The target is an ArsR family transcriptional regulator from Limisphaerales, possibly a single domain of it: MHLEPHLLSCLDRLHPHLAREEVLTLEVNAWLSRPVTLTEVRRLLHRFEQQGWVVGVRAQAGHTLWKITSAGRAVLAEWELGL

The starting binder is a nanobody, numbered sequentially along its chain: QVQLQESGGGLVQAGGSLRLSCAASGRTDSILTMGWYRQAPGKERELVATISFLGRTRYADSVRGRFTIARDNAKNTVYLQMNSLNPEDTAVYYCNAGVLNEDTFKPDKYWGQGTQVTVSS

Computed backbone of the complex, before any changes:
């Protein structure tokens, strides 16, 4: 199974809550036959942010919290239909 | 690129059952959704059932309650269990897959060659 749909789906399930990168990595690895690293998840989150599908919010402790946008939720729905 | 191979079609009497299989090969880790369409002679191809990467299923109204779609991720195979068949189910059944293009984030559609299902009265 593909990292891209599972990462975006994880954020959708957590909506409206923000999530830490470490939590997202743990959550997606439950779906994948080959685990991914924090670095791989972080890289994909930034690609999704460039598309406007997720937004990162900097916490005062210096880490980034992530949430899905309405555009990201629409894209996930399209992927699920296989358009 | 993904290749799809259907199997399990054949001739069956009304009221009978068949199970179709569709095995995917190639870049199967990019598959978002798999499903079945059918086309009877002189008719348009119509949706029968789909199953998403999350396991969510969809069915045409004409088959709801009689057909069940399932996916075996370990084998990259989707199955269609068809029960209580009637002559109106006679058609060529096509496997379909939506595959995520990693560069565009858009799904590309792939089709199998089809398998004939014939239901006699």
């Amino acid at each position: 199974m593909h990292l891209e749909p599972h990462l975006l789906s994880c954020l959708d399930r957590l909506h409206p809550h923000l999530a830490r990168e470490e939590v997202l990595t743990l959550e997606v690895n439950a779906w994948l036959s080959r685990p991914v690293t924090l670095t791989e998840v972080r890289r994909l989150l930034h690609r999704f942010e460039q598309q406007g599908w997720v937004v990162g919010v900097r916490a005062q402790a210096g880490h980034t919290l992530w949430k899905i946008t309405s555009a990201g939720r629409a894209v996930l729905a399209e992927w699920e239909l296989g358009l | 690129q993904v290749q799809l191979q259907e199997s399990g079609g054949g001739l069956v009497q009304a009221g009978g059952s068949l199970r179709l299989s569709c095995a995917a090969s190639g870049r199967t880790d990019s598959i978002l959704t798999m499903g079945w369409y059918r086309q009877a002679p002189g008719k348009e191809r119509e949706l029968v059932a789909t199953i998403s990467f999350l396991g969510r299923t969809r069915y045409a109204d004409s088959v709801r309650g009689r057909f069940t779609i399932a996916r075996d991720n370990a084998k990259n195979t989707v199955y269609l269990q068809m029960n209580s068949l009637n002559p109106e189910d006679t058609a060529v059944y096509y496997c379909n897959a939506g595959v995520l293009n990693e560069d565009t984030f858009k799904p590309d559609k792939y089709w199998g060659q089809g398998t004939q299902v014939t239901v006699s009265s």

The site is mostly helical. It brings together the target's N-terminal residues His2, Glu4 and Pro5, a stretch from Arg47 to Trp53, and the C-terminal run from Trp79 to Leu83. All three binder loops, CDR1, CDR2 and CDR3, reach it. Every structure and binding effect described here is computed rather than measured. Each variant is built on the current lead, initially the starting binder, and replaces it only if predicted to be better.

Does combining Phe53Arg, Leu54Ser and Lys109Arg damage the interface? Yes, predicted binding suffers badly, and no reliable complex emerges. In CDR2, Phe53 lies against the target's Pro5 and Glu80, while Leu54 and CDR3's Lys109 only graze the surface. Trading the aromatic ring for a charged chain is the likeliest cost, though the substitutions cannot be separated.

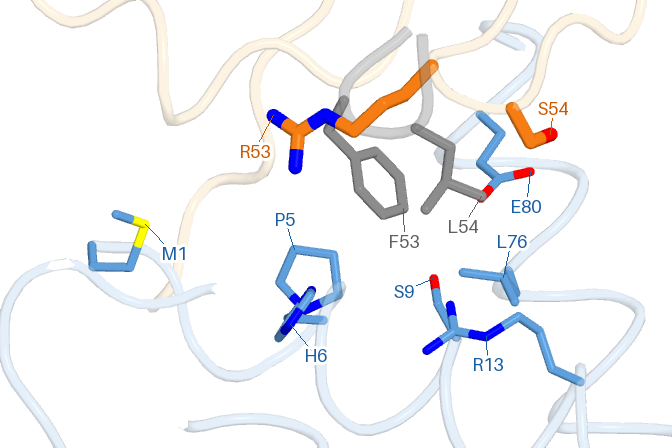
Phe53Arg and Leu54Ser near the target's Pro5, His6, Ser9 and Glu80, with old side chains gray, new ones orange and target residues blue. Only one of the repeated predictions is pictured each time, with dashes for its possible hydrogen bonds; the text follows the consensus of the predictions, so the two can differ.

True or false: Asp29Leu, Gly98Asp and Phe105Tyr together strengthen binding? False; predicted binding is far weaker, with no dependable placement. CDR1's Asp29 bonds to the target's His2 through its backbone. In CDR3, Gly98 skims the target's Gly82, and Phe105 nestles among its Arg47, Phe48, Gln51, Trp53 and Trp79. A new carboxylate or hydroxyl may fit these spaces poorly.

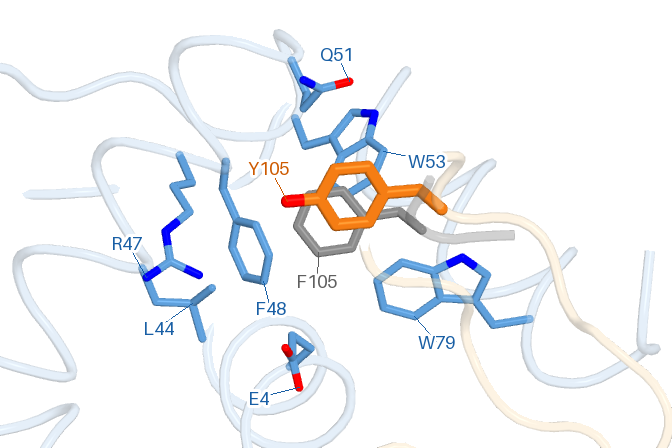
Phe105Tyr among the target's Arg47, Phe48, Trp53 and Trp79.

Do Arg56Trp, Leu100Phe and Phe105His raise, lower or preserve binding? They lower it sharply in the prediction, leaving the arrangement uncertain. Tryptophan cannot keep the salt bridge from CDR2's Arg56 to the target's Glu80. Phenylalanine adds bulk where CDR3's Leu100 meets the target's Glu4 and Trp79, and histidine brings polarity to a largely aromatic patch. Any of these could contribute.

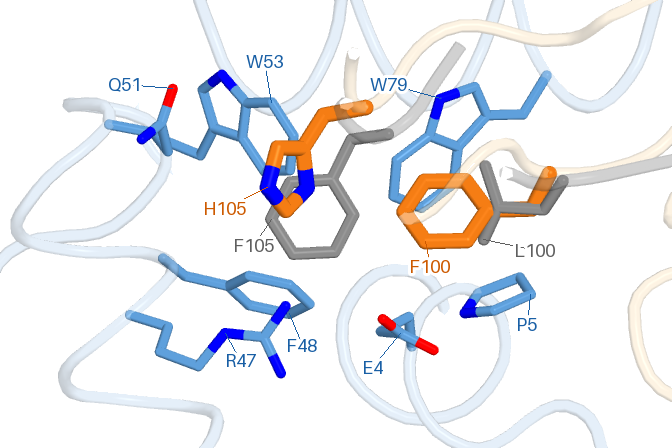
Phe105His and Leu100Phe beside the target's Glu4, Phe48, Trp53 and Trp79.

Should Phe53Tyr, Arg58Lys and Phe105Asn be considered a gain-of-binding variant? No, a large loss is predicted, and the binder finds no convincing position. The CDR2 substitutions are conservative, affecting contacts with the target's Pro5, Glu80 and Leu81. Asparagine at binder position 105 is more drastic, and probably too polar for the target's Phe48 and Trp53.

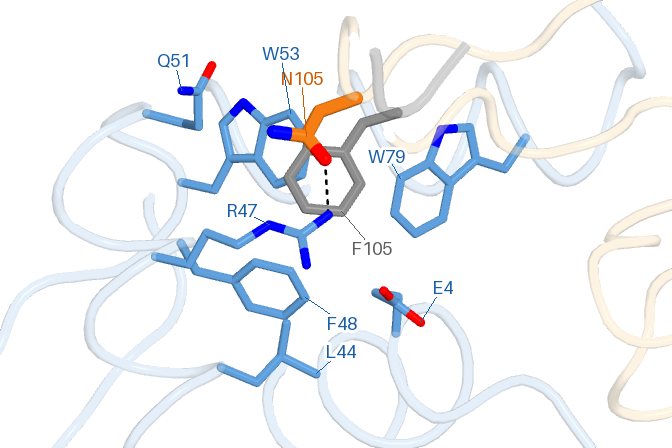
Phe105Asn facing the target's Arg47, Phe48, Trp53 and Trp79.

Does binding get worse or better with Leu32Lys, Thr33Val and Leu100Gly? Much worse, the prediction says, with no trustworthy complex. CDR1's Leu32 and CDR3's Leu100 both cover the target's Trp79; one gains a charge and the other loses its side chain. Valine also lacks the hydroxyl through which Thr33 bonds to the target's Glu80 backbone.

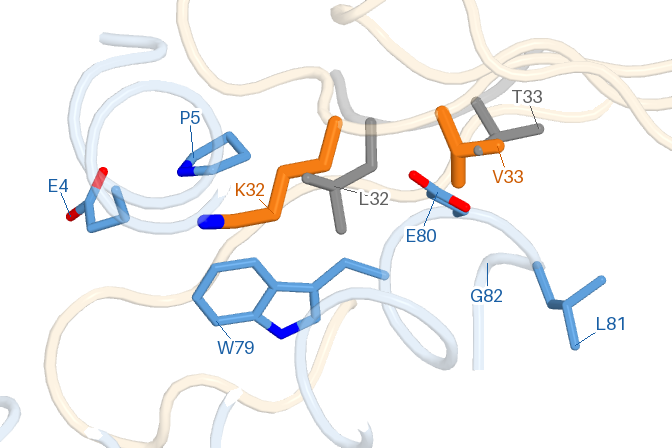
Thr33Val and Leu32Lys near the target's Pro5, Trp79, Glu80 and Leu81.

Do Ser52Asn and Asp108Glu harm the interface? No, they are predicted to benefit binding, and this variant becomes the current lead. In CDR2, Ser52 bonds to the side chain of the target's Glu80, whereas the longer Asn52 reaches its backbone, which Thr33 releases. The binder's Ser30, Thr33 and Leu54 gain contacts with the target's Glu4, Gly82 and Trp31, respectively, while Arg56 and Arg58 lose packing. CDR3's position 108 makes no lasting contact either way, so Asn52 is the more plausible cause.

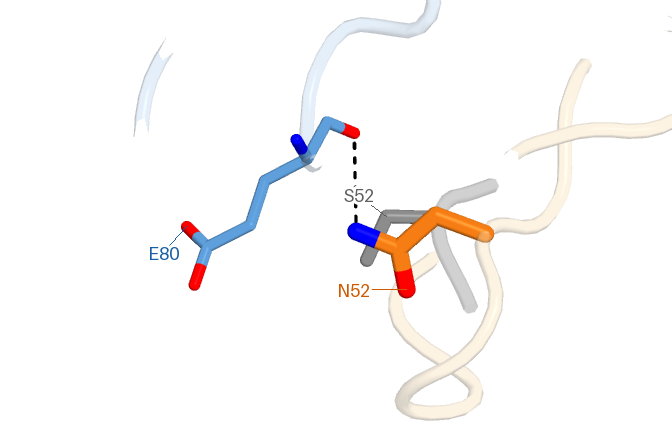
Ser52Asn beside the target's Glu80.

Is it true that Leu100Gly with Asp103Glu strengthens binding? No; predicted binding falls steeply, and the placement becomes unreliable. CDR3's Asp103 bonds to the target's Arg47 through its backbone, which glutamate could also do. Glycine, however, cannot replace Leu100 against the target's Glu4 and Trp79, and may also loosen the loop.

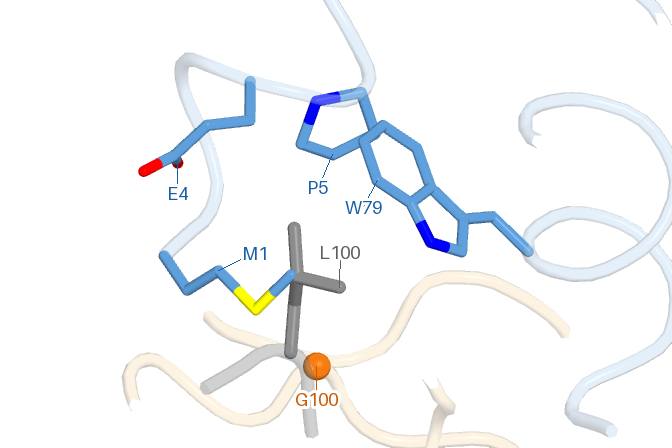
Leu100Gly next to the target's Glu4, Pro5 and Trp79.

Is binding raised, lowered or preserved by Met34Leu, Glu102Gly and Phe105Leu? It is predicted to rise, and all three are carried forward. CDR3's Glu102 sits near the target's like-charged Glu4; glycine removes that likely repulsion while keeping the backbone bond to the target's Arg47. Leu105 covers less than phenylalanine but still meets the target's Arg47, Phe48 and Trp53. The binder's Arg58 regains the target's Leu81, and CDR1's position 34 stays out of contact. Charge relief is an appealing explanation, though it is not tested alone.

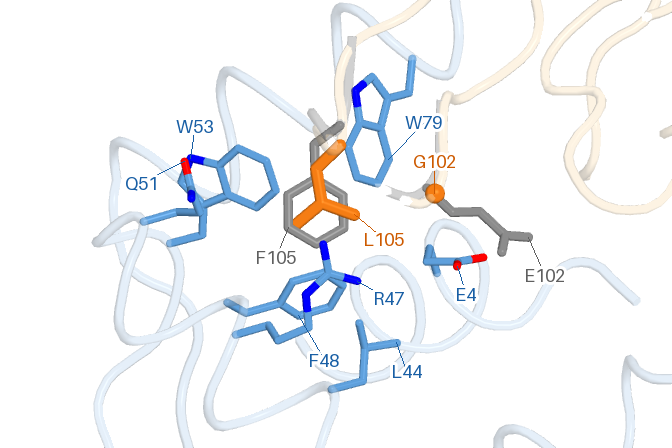
Phe105Leu and Glu102Gly near the target's Glu4, Arg47, Phe48 and Trp53.

Do Ser30Gly, Thr57Leu and Asp103Glu make a gain-of-binding variant? Yes, a gain is predicted, and this becomes the current lead. The contacts do little to explain it. CDR1's position 30 only brushes the target's N-terminus before and after, CDR2's position 57 has no stable contact, and Asn52 loses some packing on the target's Glu80. Glu103 keeps the backbone bond to the target's Arg47, which points to Leu100Gly as the problem in their earlier pairing.

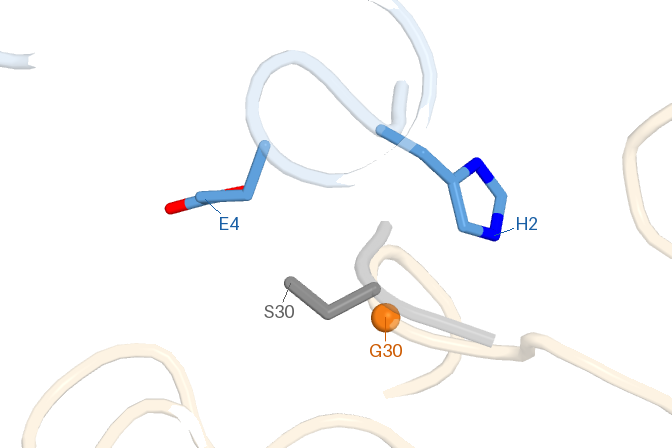
Ser30Gly near the target's His2 and Glu4.

With Thr28Tyr, Ile31Lys and Leu32Ile, all in CDR1, does binding worsen or improve? It is expected to worsen greatly, and no credible complex forms. Thr28 and Ile31 only skim the target's His2, but Leu32 rests on its Pro5 and Trp79. Isoleucine branches closer to the backbone and may fit there less well, or the other substitutions may disturb the loop.

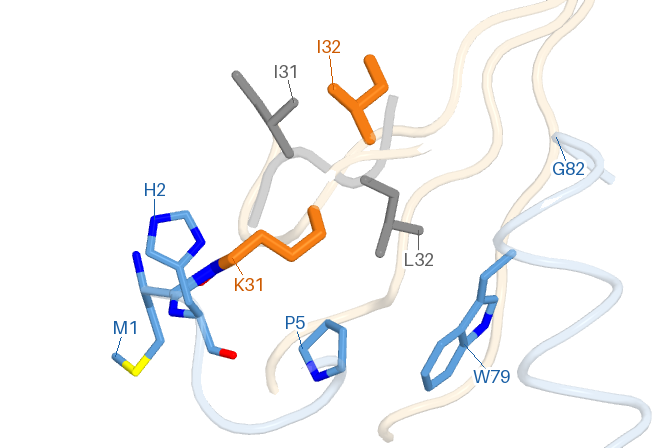
Ile31Lys and Leu32Ile by the target's His2, Pro5 and Trp79.

Would Asp29Ser, Arg58Met and Leu100Val damage the interface? Yes, predicted binding suffers heavily. Ser29 bonds to the backbone of the target's Met1 and Leu3 instead of His2, and Met58 gives up the target's Leu81. The shorter Val100 keeps the target's Trp79 but misses its Glu4, as Leu105 now does too. Staying hydrophobic may not be enough when reach is lost.

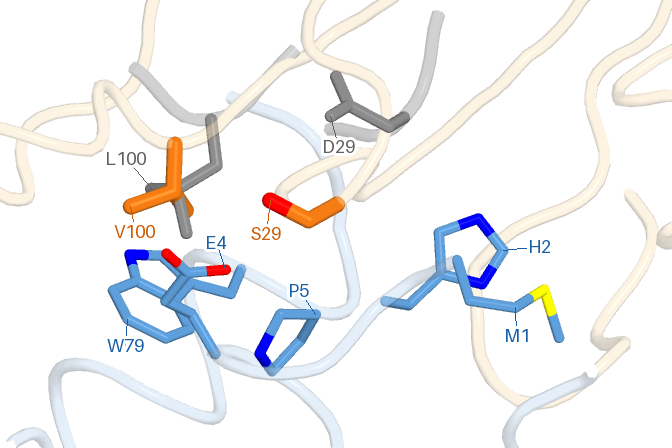
Asp29Ser and Leu100Val near the target's Met1, His2, Glu4 and Trp79.

True or false: Asp29Gly, Phe53Ile and Gly98Asn make binding stronger? False; it is modelled as far weaker. Gly29 still bonds to the target's His2, and Asn98 adds a bond to its Glu80 backbone, from which Asn52 moves to the side chain. Ile53 retains the target's Pro5 and His6 but loses Trp79 and Glu80. The new hydrogen bonds apparently do not compensate for the ring's broad coverage.

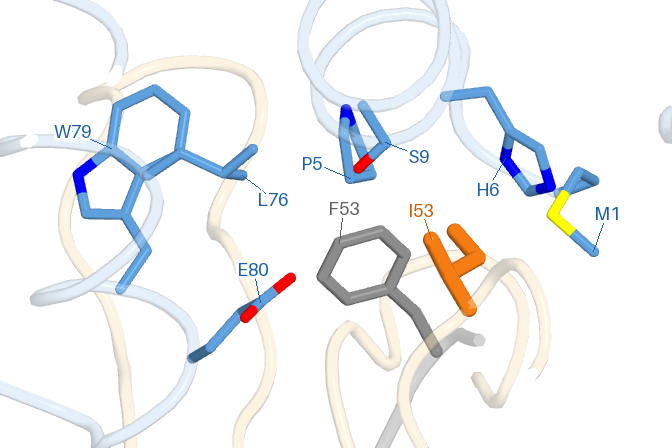
Phe53Ile among the target's Pro5, His6, Trp79 and Glu80.

Will Arg56Asn, Arg58Lys and Leu100Gly raise, lower or preserve binding? They lower predicted binding greatly, and the binder shifts. Asn56 loses the salt bridge to the target's Glu80, Lys58 trades packing on its Leu81 for a bond to that backbone, and Gly100 hardly reaches its Trp79. The binder's Arg27 finds the target's Glu4, but CDR3's backbone bonds to the target's Arg47 disappear, suggesting a loop that has lost its support.

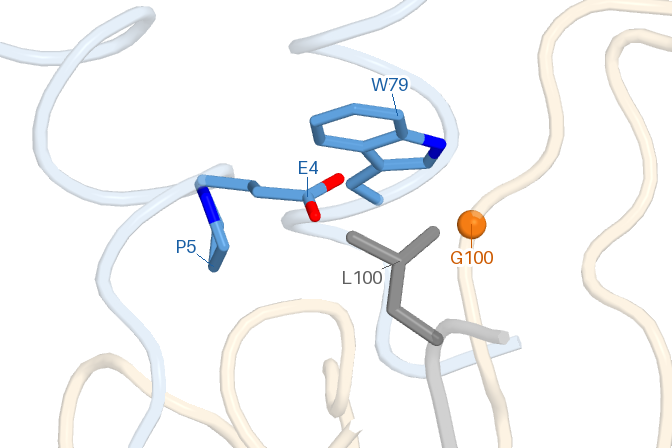
Leu100Gly opposite the target's Glu4, Pro5 and Trp79.

Should Gly30Ser with Asn52Ser count as a gain in binding? No, restoring these starting residues brings a large predicted loss. Ser30 remains peripheral. Ser52 bonds to the side chain of the target's Glu80 rather than its backbone, and although Arg56 packs there again, Phe53 loses the target's Trp79. Asn52 may help hold the neighbouring ring in place, but Gly30 could matter too.

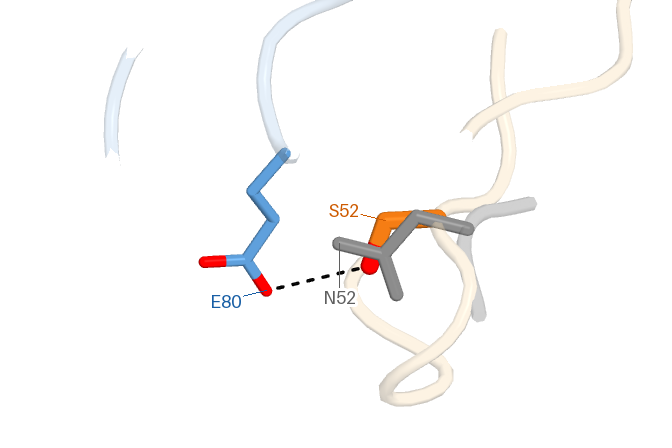
Asn52Ser next to the target's Glu80.

Is binding worse or better with Ile31Leu, Phe53Leu and Leu54Phe? Far worse, by prediction. Leu31 gains a backbone bond to the target's His2, but Leu53 keeps only its Pro5. Phe54 meets the target's His6, Ser9 and Glu80 while leaving Trp31. Moving the ring one position along does not seem to replace its contact with the target's Trp79.

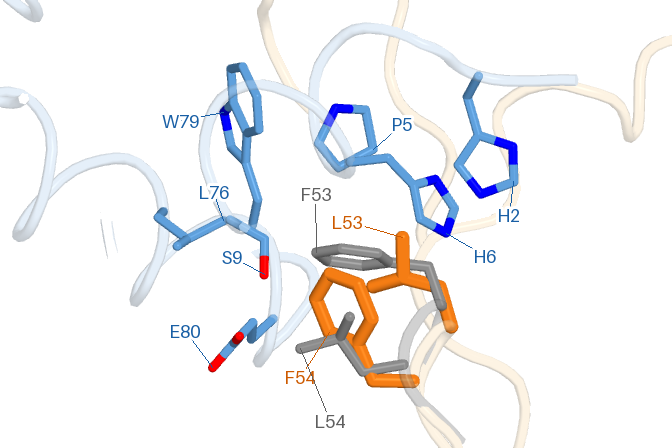
Phe53Leu and Leu54Phe near the target's Pro5, His6, Ser9, Trp79 and Glu80.

Do Phe53Leu, Gly102Asp and Leu105Lys hurt the interface? Yes, predicted binding drops severely, and the binder changes position. Leu53 again misses the target's Trp79 and Glu80. Asp102 touches the target's His2 instead of bonding to Arg47. Lys105 forms a salt bridge with the target's Glu4 but abandons its Arg47, Phe48 and Trp53, probably a poor exchange for nonpolar packing.

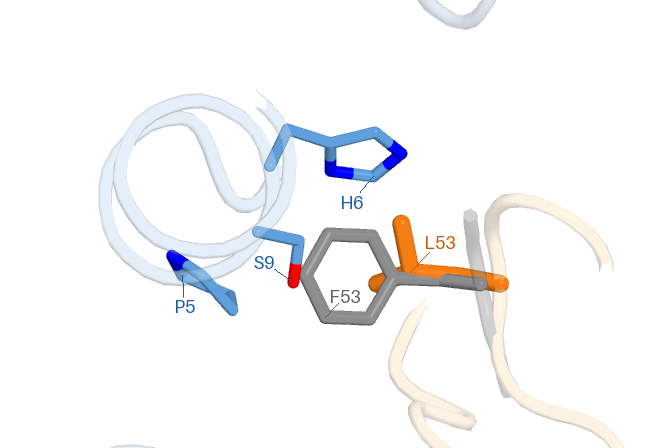
Phe53Leu by the target's Pro5, His6 and Ser9, with the old binder laid onto the new pose.

Is it true that Thr33Gln, Phe53Ser and Glu103Gln strengthen binding? No; the computed binding is much weaker. Gln103 preserves the backbone bond to the target's Arg47, but Gln33 only grazes the Leu81 and Gly82 that threonine fits against. Ser53 offers just a backbone bond to the target's His6, and Leu54 moves from the target's Trp31 toward Pro5. Lost packing in both CDR1 and CDR2 is the likely cost.

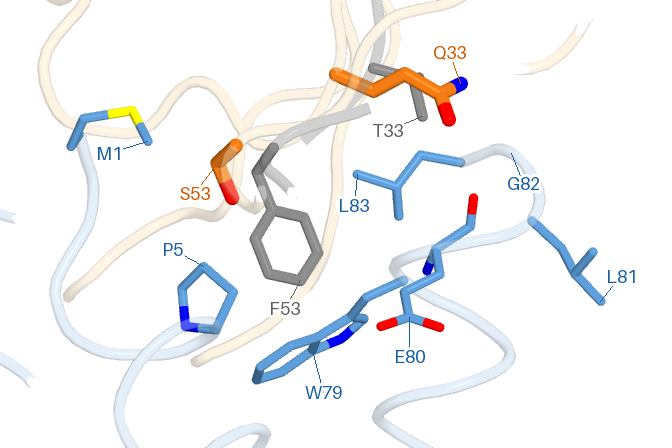
Phe53Ser and Thr33Gln near the target's Pro5, Trp79, Glu80, Leu81 and Gly82.

Do Ile31Tyr, Gly98Ala and Leu100Asn increase, decrease or maintain binding? A steep decrease is predicted, with no well-defined complex. The binder's Ile31 and Gly98 make only glancing contacts, though larger residues could crowd their loops. Asparagine is close to leucine in size, but its polar amide is probably a poor partner for the target's Trp79.

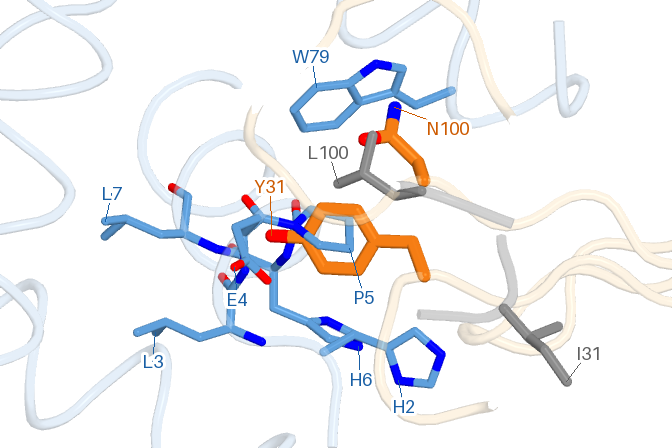
Ile31Tyr and Leu100Asn near the target's His2, Glu4 and Trp79, with the variant laid onto the earlier design's pose.

Is Leu32Ile, Leu54Pro and Leu105Phe a gain-of-binding combination? No, it is predicted to lose heavily. Phe105 recovers its wider footprint, including the target's Gln51 and Trp79. However, Ile32 loses the target's Pro5 and Pro54 loses its Trp31, while Phe53 and Leu100 slip off its His6 and Glu4. Since phenylalanine is accommodated at position 105 in earlier leads, the other two substitutions are the likelier causes.

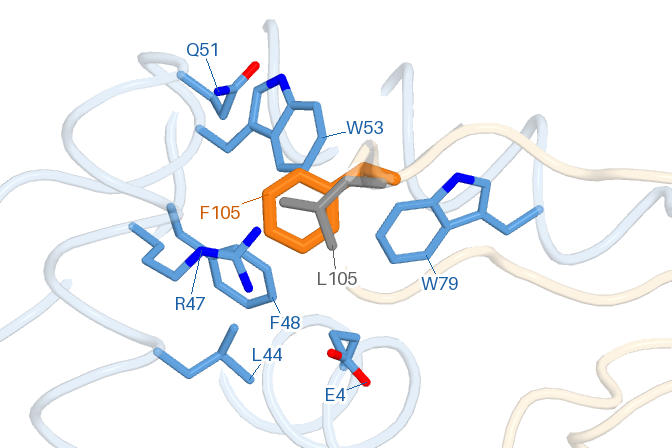
Leu105Phe among the target's Arg47, Phe48, Gln51, Trp53 and Trp79.

The best design overall carries Ser30Gly, Met34Leu, Ser52Asn, Thr57Leu, Glu102Gly, Asp103Glu, Phe105Leu and Asp108Glu. Its interface is modelled with confidence, and it is predicted to bind far better than the starting binder: QVQLQESGGGLVQAGGSLRLSCAASGRTDGILTLGWYRQAPGKERELVATINFLGRLRYADSVRGRFTIARDNAKNTVYLQMNSLNPEDTAVYYCNAGVLNGETLKPEKYWGQGTQVTVSS

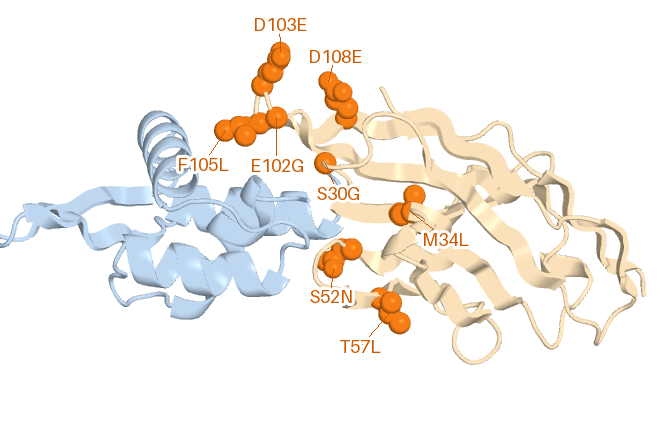
The whole final complex, with the target pale blue, the binder pale orange and side chains that differ from the start as orange spheres.

The predictions favor a binder that surrounds the target's Trp79 and nearby Pro5 with well-fitted nonpolar side chains: leucine at binder positions 32 and 100, and phenylalanine at 53. The target's Phe48 and Trp53 suit leucine or phenylalanine at 105, and its Trp31 is met by Leu54. Around the target's Glu80 and Leu81, the favored set is Asn52 for a hydrogen bond to the backbone, Arg56 for a salt bridge, and Thr33 and Arg58 for packing. The binder's backbone at 102 and 103 holds the target's Arg47, with glycine at 102 avoiding an acid beside the target's Glu4.

Because the substitutions come in groups, these preferences are inferences. The predictions argue against shortening or reshaping the side chains at 32, 53 and 100, placing polar groups at 105, and giving up nonpolar coverage for an extra hydrogen bond or salt bridge.